Q: The target is a DUF4352 domain-containing protein from Nocardia, possibly one domain of it: MLIVGLALTACDSSDSSTAKVTTSVPLTPLDQSVTVADKDGVSAKYTLNTYRLTPDMTGLGHKIVLDVTVTDTSSAPFEYDEDNFVWTYPPCGPIKAGDLLPLLGGAMLNENYTSFMPPQPLRIGTLQPGESANGLVIMQAGGQGPYCLYIDLDNHFSTPWELPQQ

The starting design is an 80-residue minibinder: MKDENVKVIKSVKSIEKIPRPKGKDYWLVTYLVKGKYEDGTTFEFDLPFKAKPEVTKEQAKEAAKLVLENASPNYEKNVE

Folding the sequences together gives this model.
């Protein structure tokens, strides 16, 4: 004898299989560094020394101004790039395929924002093992904050910092 | 055009792929932002966004559009 009538019924209520888990990735405390490795295992440590959320003079949102230090933590040369910084709106969850905000490069073009131009922009460069670089990264964000900040090394994303409103 | 709440009009001015001396190219998406204050005085400016070169032109545009669509409430208040 078979479970005839209700085998289908056992499966038909599976619409609640969408767990309402408020899933978030663990946040990195602002006073802690993140270490990220690319697909080849070349890794770097990123330290957020300080940040500012500066109202955009255009009124469209905020500039996210980061003072960061990057250290090559691998045994190979590491290329840092201001474009490796990405932001999203909260909640600070895993970056998924199809998310649009991570497609924006990190830094703004410094030439276009002279009133907020960093004195020492991070830009792009190469570190040897154990070397560090320090610089500013400026990103155009919308809204008031808070924001989620990730390091993106060829789609290998760090755990995020959450940048509170100031 | 839109309703009376459209104090600010945002349109794509240009989308260009820009080479860099080092690193990857990038998409430069430039939006033209135009608005009018209550006294009839107008303003306009360019707002650039940088997008990763691996995406399509349309993806770069849509990513920048998301930022503009979620513009600060303070901005909305200042241009109404």
């Amino acid at each position: 004898m078979l479970i005839v009538g209700l085998a289908l019924t056992a499966c038909d209520s599976s619409d609640s299989s969408t767990a309402k888990v408020t899933t978030s990735v663990p946040l990195t405390p602002l006073d802690q560094s993140v270490t990220v490795a690319d697909k080849d295992g070349v890794s770097a440590k990123y330290t957020l020394n300080t940040y500012r959320l500066t109202p955009d003079m255009t009124g469209l949102g905020h500039k996210i101004v980061l003072d960061v230090t990057v250290t090559d933590t691998s045994s190979a040369p590491f290329e840092y790039d201001e474009d490796n910084f990405v932001w999203t709106y909260p909640p600070c969850g895993p970056i998924k395929a199809g998310d649009l905000l991570p497609l924006l490069g990190g830094a703004m073009l410094n030439e276009n924002y002279t009133s907020f131009m960093p004195p020492q922009p991070l830009r792009i460069g190469t570190l040897q093992p154990g070397e560090s670089a320090n610089g500013l990264v400026i990103m155009q964000a919308g809204g008031q904050g808070p924001y989620c900040l990730y390091i993106d090394l060829d789609n290998h994303f760090s755990t995020p910092w959450e940048l509170p409103q100031q | 055009m839109k309703d009376e709440n459209v104090k600010v009009i945002k349109s794509v001015k240009s989308i260009e792929k820009i080479p860099r001396p080092k690193g990857k190219d990038y998409w430069l998406v430039t939006y033209l932002v135009k608005g009018k204050y209550e006294d009839g005085t107008t303003f306009e400016f360019d707002l650039p966004f940088k997008a990763k070169p691996e995406v399509t032109k349309e993806q770069a545009k849509e990513a920048a559009k998301l930022v503009l669509e979620n513009a600060s409430p303070n901005y909305e208040k200042n241009v109404e």

How does it sit?

A: Nothing here has been made or assayed; structures and outcomes alike are computed. The binder's third strand and helix lie against the target, with binder Phe49, Ala63 and Val67 covering a largely nonpolar patch around target Trp87, Leu100 and Leu104. Binder Arg20, Lys24, Lys50 and Lys52 form salt bridges to an acidic region that includes target Asp81, Asp83, Asp152 and Asp154. Binder Phe45 and Tyr75 rest on the target loop spanning Thr58 to Leu60.

Q: With that as the parent sequence, what does p.Asn70His + p.Pro73Asn do?

A: Predicted affinity is higher, and both mutations are kept. On the binder's helix, His70 lies against target Tyr89 as asparagine does, but loses a backbone hydrogen bond to target Gly143. Binder position 73 has no lasting contact either way. Nearby, binder Glu62 meets target Leu100 while binder Leu66 leaves target Leu101. These contacts do not clearly explain the gain.

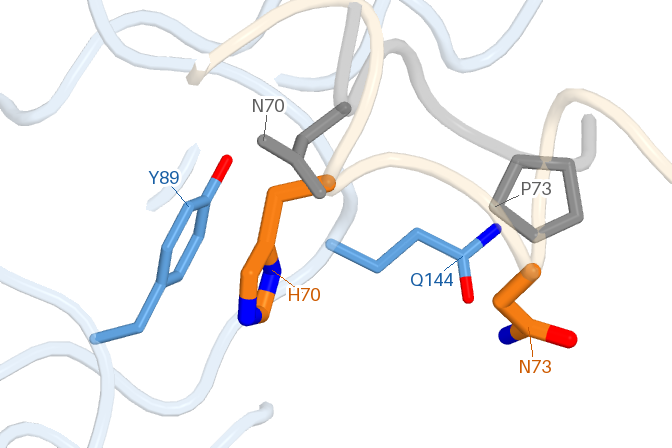
Binder p.Asn70His + p.Pro73Asn near target Tyr89 and Gln144, with old side chains gray, new ones orange and target residues blue. These views use one predicted model apiece and draw its polar contacts as dashes; the text follows the consensus of the predictions, so the two can differ.

Q: What about p.Arg20Asp + p.Phe45Met + p.Phe49Met?

A: The calculation disfavors it, so the parent sequence stands. Binder Asp20 loses arginine's salt bridges to target Asp81 and Asp83, a plausible cost of offering acid to acids. Binder Met45 retains target Thr58, and binder Met49 adds target Leu104 and Ala141, but the pose moves, and no single mutation can be blamed.

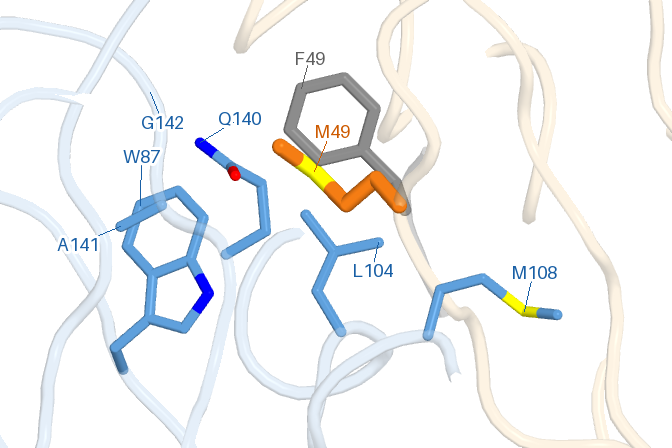
Binder p.Phe49Met among target Trp87, Leu104, Gln140 and Ala141.

Q: How does p.Phe45Leu + p.Glu62Gln + p.Asn74Ser fare?

A: Predicted affinity is essentially unchanged, and the set is not adopted. Binder Leu45 still meets target Thr58, suggesting that this contact needs no aromatic ring. Binder Gln62 only grazes target Leu100, where glutamate packs, and binder position 74 stays off the interface.

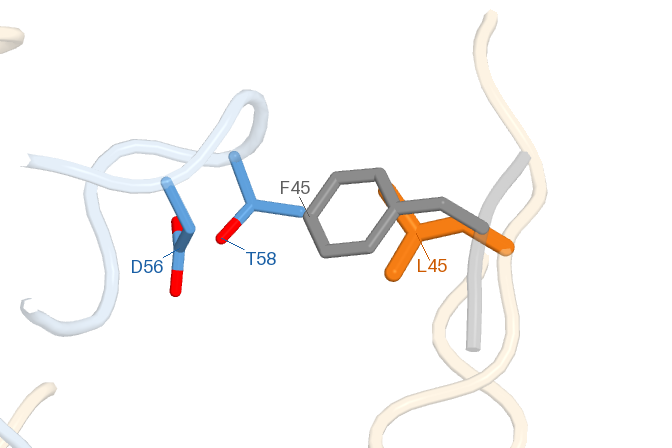
Binder p.Phe45Leu beside target Asp56 and Thr58.

Q: And p.Tyr26Leu + p.Lys52Val + p.Lys77Arg?

A: This trial is predicted to weaken binding greatly. No reliable pose emerges, so the new contacts are unknown. In the parent sequence, binder Tyr26 touches target Leu109, binder Lys52 engages target Leu103 and Asp152, and binder Lys77 has no steady partner. Valine cannot replace lysine's salt bridge, which may contribute.

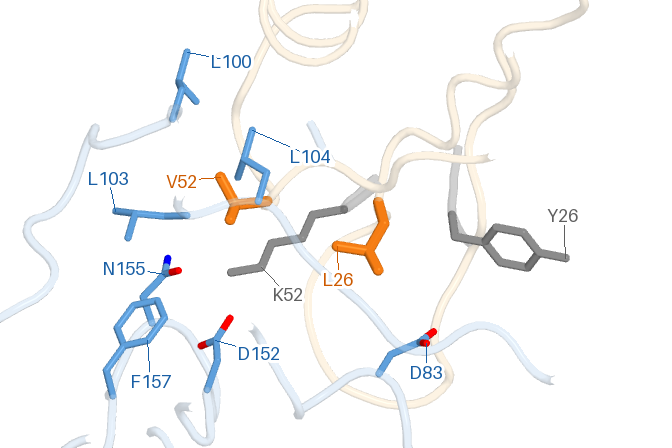
Binder p.Lys52Val + p.Tyr26Leu with target Asp83, Leu103 and Asp152.

Q: What happens with p.Arg20Phe + p.Leu47Thr + p.Pro48Asp?

A: Predicted affinity is far lower. Binder Phe20 gives up the bridges to target Asp81 and Asp83. On the binder's third strand, Thr47 scarcely reaches target Gln140, and binder Asp48 loses proline's contact with target Met108. The binder also shifts, perhaps because charge pairing and nonpolar packing suffer together.

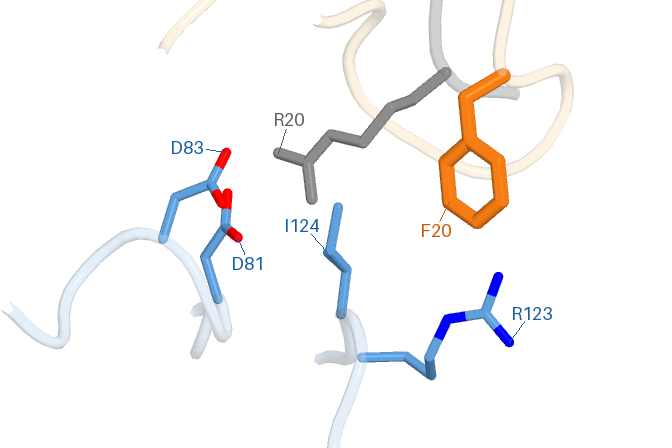
Binder p.Arg20Phe near target Asp81, Asp83 and Ile124.

Q: What of p.Met1Tyr + p.Arg20His + p.Lys52Tyr?

A: It is strongly disfavored by the calculation, which cannot place the binder with confidence. Binder Met1 has no stable contact to lose, whereas binder Arg20 and Lys52 both pair with target aspartates. Removing those two positive charges is a likely cause.

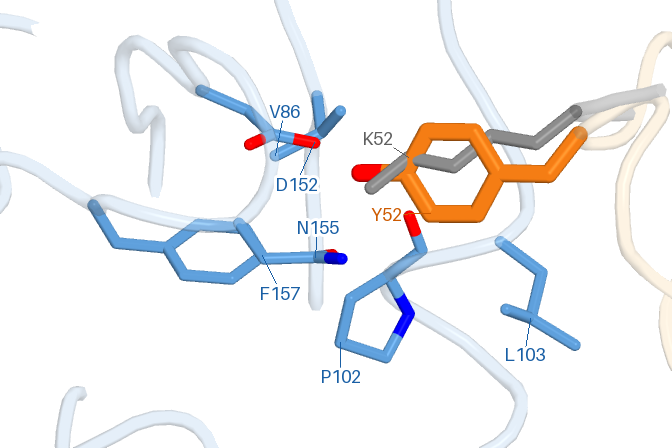
Binder p.Lys52Tyr, overlaid on the earlier design's pose, near target Leu103 and Asp152.

Q: How does p.Phe43Tyr + p.Leu47Met + p.Ala71Arg compare?

A: Binding is predicted to weaken. Binder Arg71 reaches much farther than alanine, making a salt bridge to target Asp56 and a hydrogen bond to target Thr58. However, binder Met47 holds target Gln140 more loosely than leucine, and binder Tyr43 loses a faint touch on target Thr58. New polar contacts need not improve the whole design.

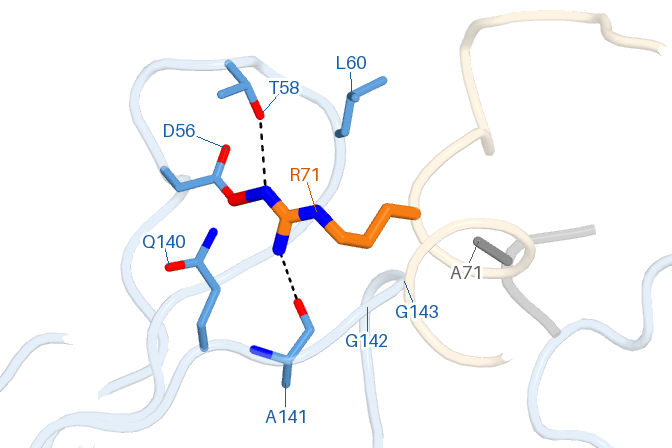
Binder p.Ala71Arg near target Asp56, Thr58 and Leu60, with the old binder overlaid on the new pose.

Q: And p.Val67Ile + p.Glu80Gln?

A: Predicted affinity is lower. Binder Ile67 keeps valine's contacts with target Trp87 and Leu104 and adds target Leu101, while binder position 80 stays unengaged. Binder Lys50 loses its backbone hydrogen bond to target Gly105, but the contacts leave the cause uncertain.

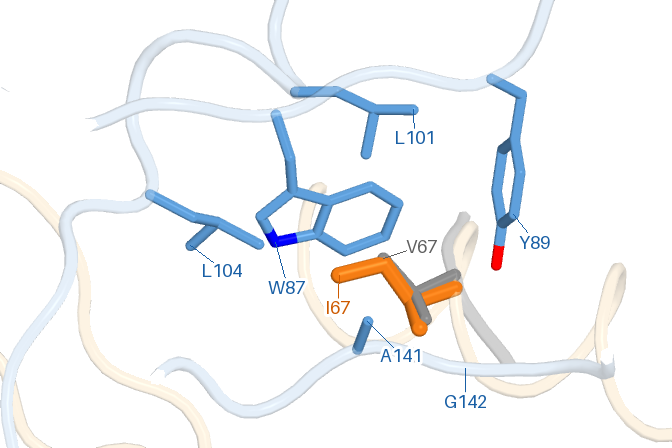
Binder p.Val67Ile among target Trp87, Leu101 and Leu104.

Q: What does p.Pro53Ile + p.Val67Ile + p.Ser72Gly give?

A: It is predicted to strengthen binding, and all three mutations join the parent sequence. Two previously unengaged binder loop positions reach the target: Ile53 rests on target Leu103, and Gly72 brushes target Gln144. The binder resettles, moving its Ile67 from target Trp87 and Leu104 to target Gly142 and gaining strand contacts with target Thr58 and Leu60. Since p.Val67Ile also appears in the preceding trial, the gain probably depends on its companions.

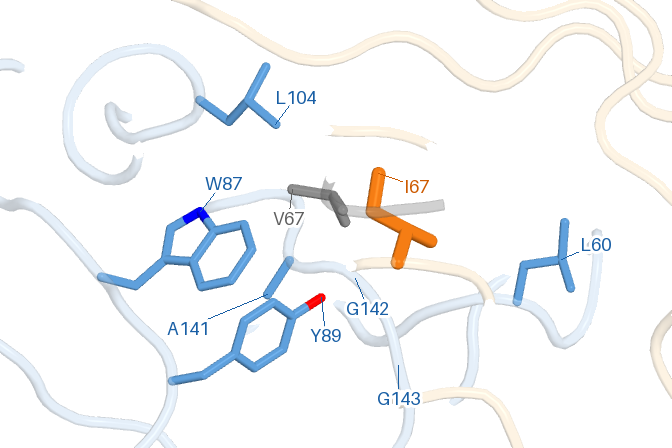
Binder p.Val67Ile with target Trp87, Leu104 and Gly142.

Q: What about p.Lys10Leu + p.Tyr37Phe + p.Phe45Lys?

A: The calculation favors this set, which is carried forward. On the binder's first strand, Leu10 makes a nonpolar contact with target Leu60 that lysine lacks, and binder Val8 joins it. Binder Lys45 keeps target Thr58 and adds target Met57, plausibly through its long hydrocarbon stem. Binder position 37 remains off the interface. Fuller coverage of this target loop may explain the gain, though no mutation is isolated.

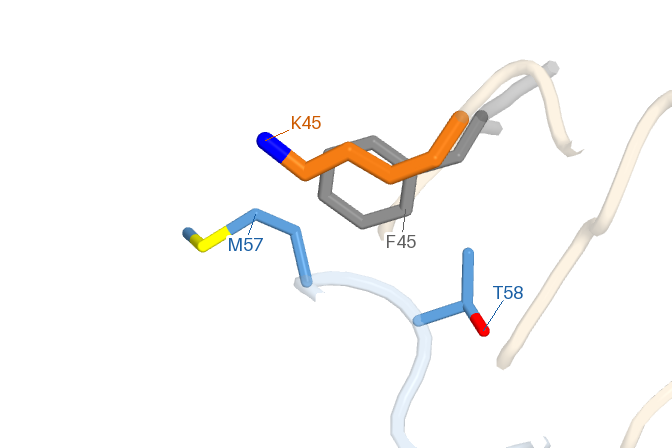
Binder p.Phe45Lys beside target Met57 and Thr58.

Q: How does p.Leu47Ala + p.Pro48Gly fare?

A: Predicted affinity falls. Binder Leu47 spans target Thr58, Leu60 and Gln140, whereas alanine meets only target Met57. Binder Gly48 retains just a trace of proline's contact with target Met108. The smaller residues probably leave the strand underpacked, and glycine may also loosen it.

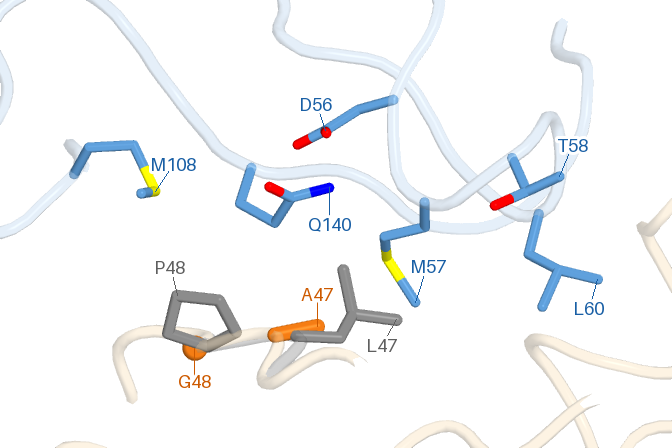
Binder p.Leu47Ala + p.Pro48Gly near target Thr58, Leu60, Met108 and Gln140.

Q: And p.Lys24Phe + p.Ile67Phe?

A: Much weaker binding is predicted. Binder Phe24 trades a salt bridge with target Asp154 for packing against target Asp83, a poor partner for a nonpolar ring. Binder Phe67 still meets target Gly142, but binder Phe49 loses that contact, hinting at crowding. Either mutation could dominate.

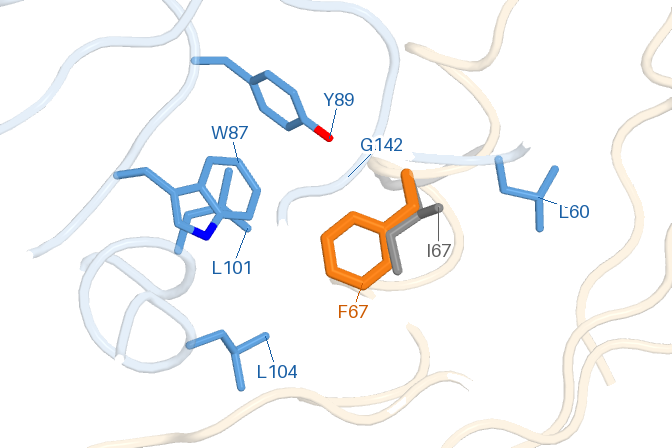
Binder p.Ile67Phe among target Trp87, Tyr89 and Gly142.

Q: What follows from p.Tyr31Glu + p.Lys52Arg + p.Val55Gln?

A: This trial is disfavored by the calculation. Binder Arg52 keeps the bridge to target Asp152 and gains several neighbors, but loses lysine's hydrogen bond to the backbone of target Asp83. Binder Gln55 replaces nonpolar packing on target Leu103 with a hydrogen bond to its backbone, and binder position 31 stays unengaged. Binder Glu54 now approaches target Asp152, so repulsion may offset the added contacts.

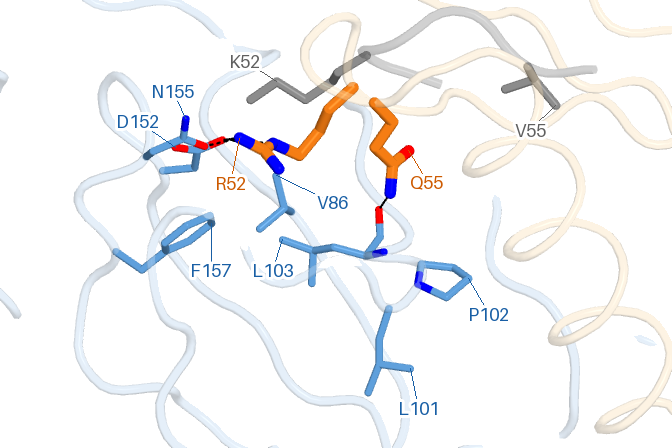
Binder p.Lys52Arg + p.Val55Gln near target Leu103, Asp152 and Asn155.

Q: What does p.Arg20His + p.Val29Asp + p.Ala63Val do?

A: It lowers predicted affinity. Binder His20 reaches target Asp81 and Asp83 through hydrogen bonds instead of salt bridges, and a mostly neutral ring probably suits them less well. Binder Val63 meets target Pro102 instead of target Leu104, while binder Asp29 puts a charge at a formerly nonpolar strand position and just grazes target Pro102.

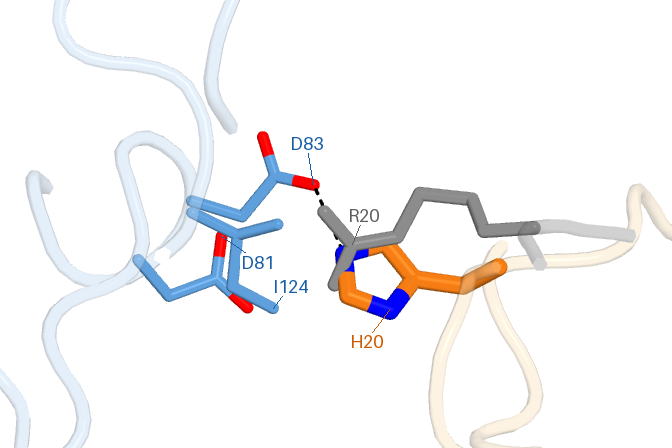
Binder p.Arg20His beside target Asp81, Asp83 and Ile124.

Q: How about p.Val8Tyr + p.Val33Asn + p.Leu66Asn?

A: The set is predicted to weaken binding. Binder Tyr8 and Asn33 both retain target Leu60, but the latter loses target Thr58. Binder Asn66, like leucine, only skims target Tyr89. Exchanging two nonpolar side chains for amides may weaken packing at the interface or within the binder.

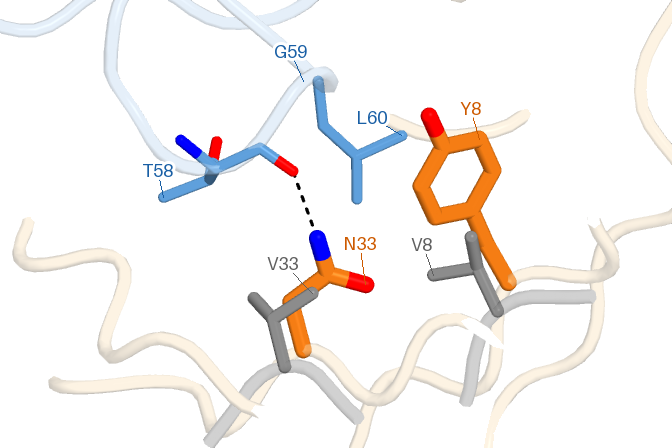
Binder p.Val8Tyr + p.Val33Asn at target Thr58, Gly59 and Leu60.

Q: And p.Phe49Ile + p.Lys50Gln + p.Glu62Asp?

A: Predicted affinity is lower. Binder Ile49 gains target Leu104 but lacks the ring's reach to target Trp87, Ala141 and Gly142. Binder Gln50 makes new hydrogen bonds while surrendering the salt bridge to target Asp83, and binder Asp62 loses a slight contact with target Leu100. The missing ring and charge are both plausible causes.

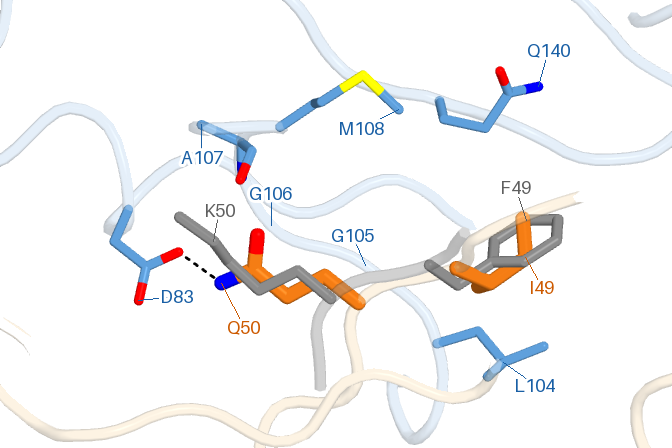
Binder p.Lys50Gln + p.Phe49Ile with target Asp83, Leu104 and Gln140.

Q: What happens with p.Val33Tyr + p.His70Phe + p.Ala71Asn?

A: The calculation disfavors it heavily. Binder Phe70 and Asn71 stay on target Tyr89 and Leu60, respectively, but both lose backbone hydrogen bonds to target Gln144. Binder Tyr33 keeps target Leu60 and loses target Thr58. The larger side chains may keep the end of the helix from seating closely.

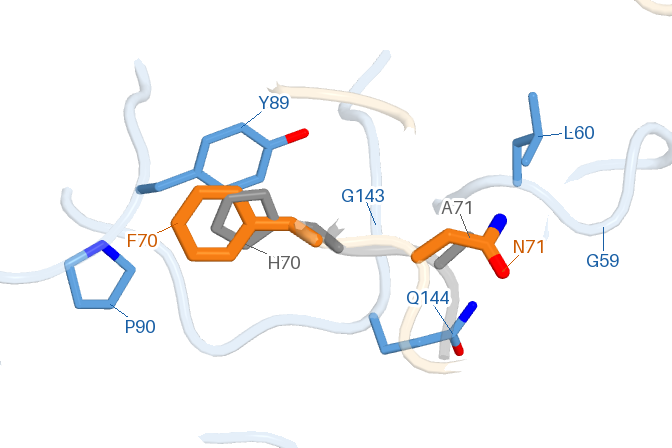
Binder p.Ala71Asn + p.His70Phe near target Leu60, Tyr89 and Gln144.

Q: What of p.Ala51Ser + p.Tyr75Pro?

A: Predicted affinity stays about level, and the parent sequence is retained. Binder Ser51 touches target Leu103 more lightly than alanine. Binder Pro75 loses tyrosine's hydrogen bond to target Gly59 and its packing on target Leu60, suggesting that those contacts are dispensable here.

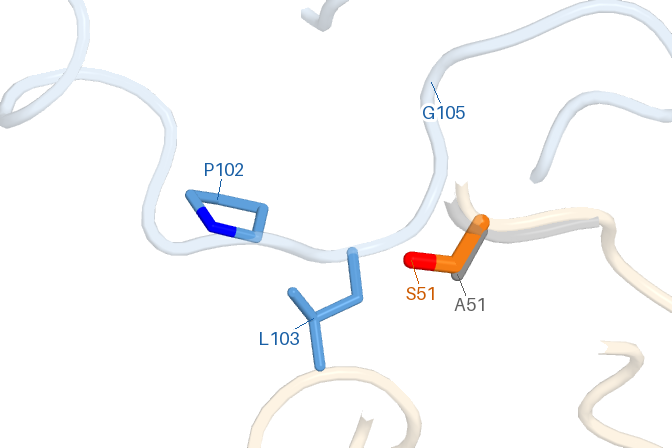
Binder p.Ala51Ser beside target Pro102, Leu103 and Gly105.

Q: Which design is best overall?

A: The one carrying p.Lys10Leu + p.Tyr37Phe + p.Phe45Lys + p.Pro53Ile + p.Val67Ile + p.Asn70His + p.Ser72Gly + p.Pro73Asn. The calculation favors it far above the start and models its interface confidently. Its sequence is: MKDENVKVILSVKSIEKIPRPKGKDYWLVTYLVKGKFEDGTTFEKDLPFKAKIEVTKEQAKEAAKLILEHAGNNYEKNVE

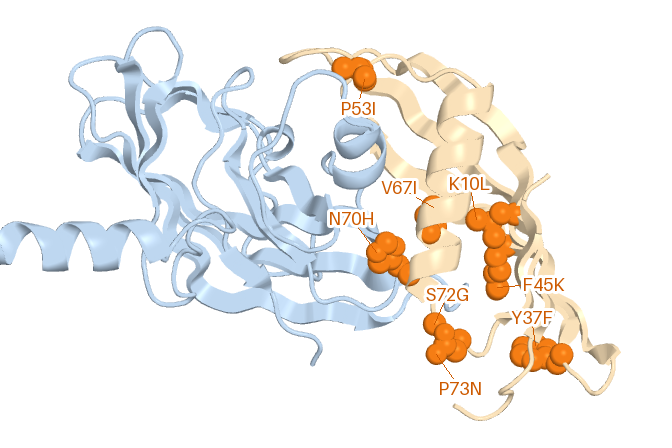
The final complex, with the target pale blue, the binder pale orange and side chains that differ from the start as orange spheres.

Q: What does this target want from a binder?

A: Because the mutations come in groups, individual preferences are inferences. The predictions favor positive side chains facing the target's aspartates: binder Arg20, Lys24, Lys50 and Lys52. Every trial removing one of these charges is disfavored, as is the set containing arginine at binder position 52.

They also favor nonpolar cover around target Leu60 from binder Val8, Leu10, Val33 and Leu47, with binder Pro48 on target Met108 and aromatic binder Phe49 reaching target Trp87. On the binder's helix, they favor a medium aliphatic residue at 67, histidine at 70 and a small residue at 71, with backbone hydrogen bonds to target Gln144 preserved. Binder positions 45 and 75 appear more tolerant.

The predictions argue against neutral or acidic replacements opposite the target's acidic region, smaller or more polar residues at binder positions 47 and 48, and bulky ones at binder positions 67 and 71.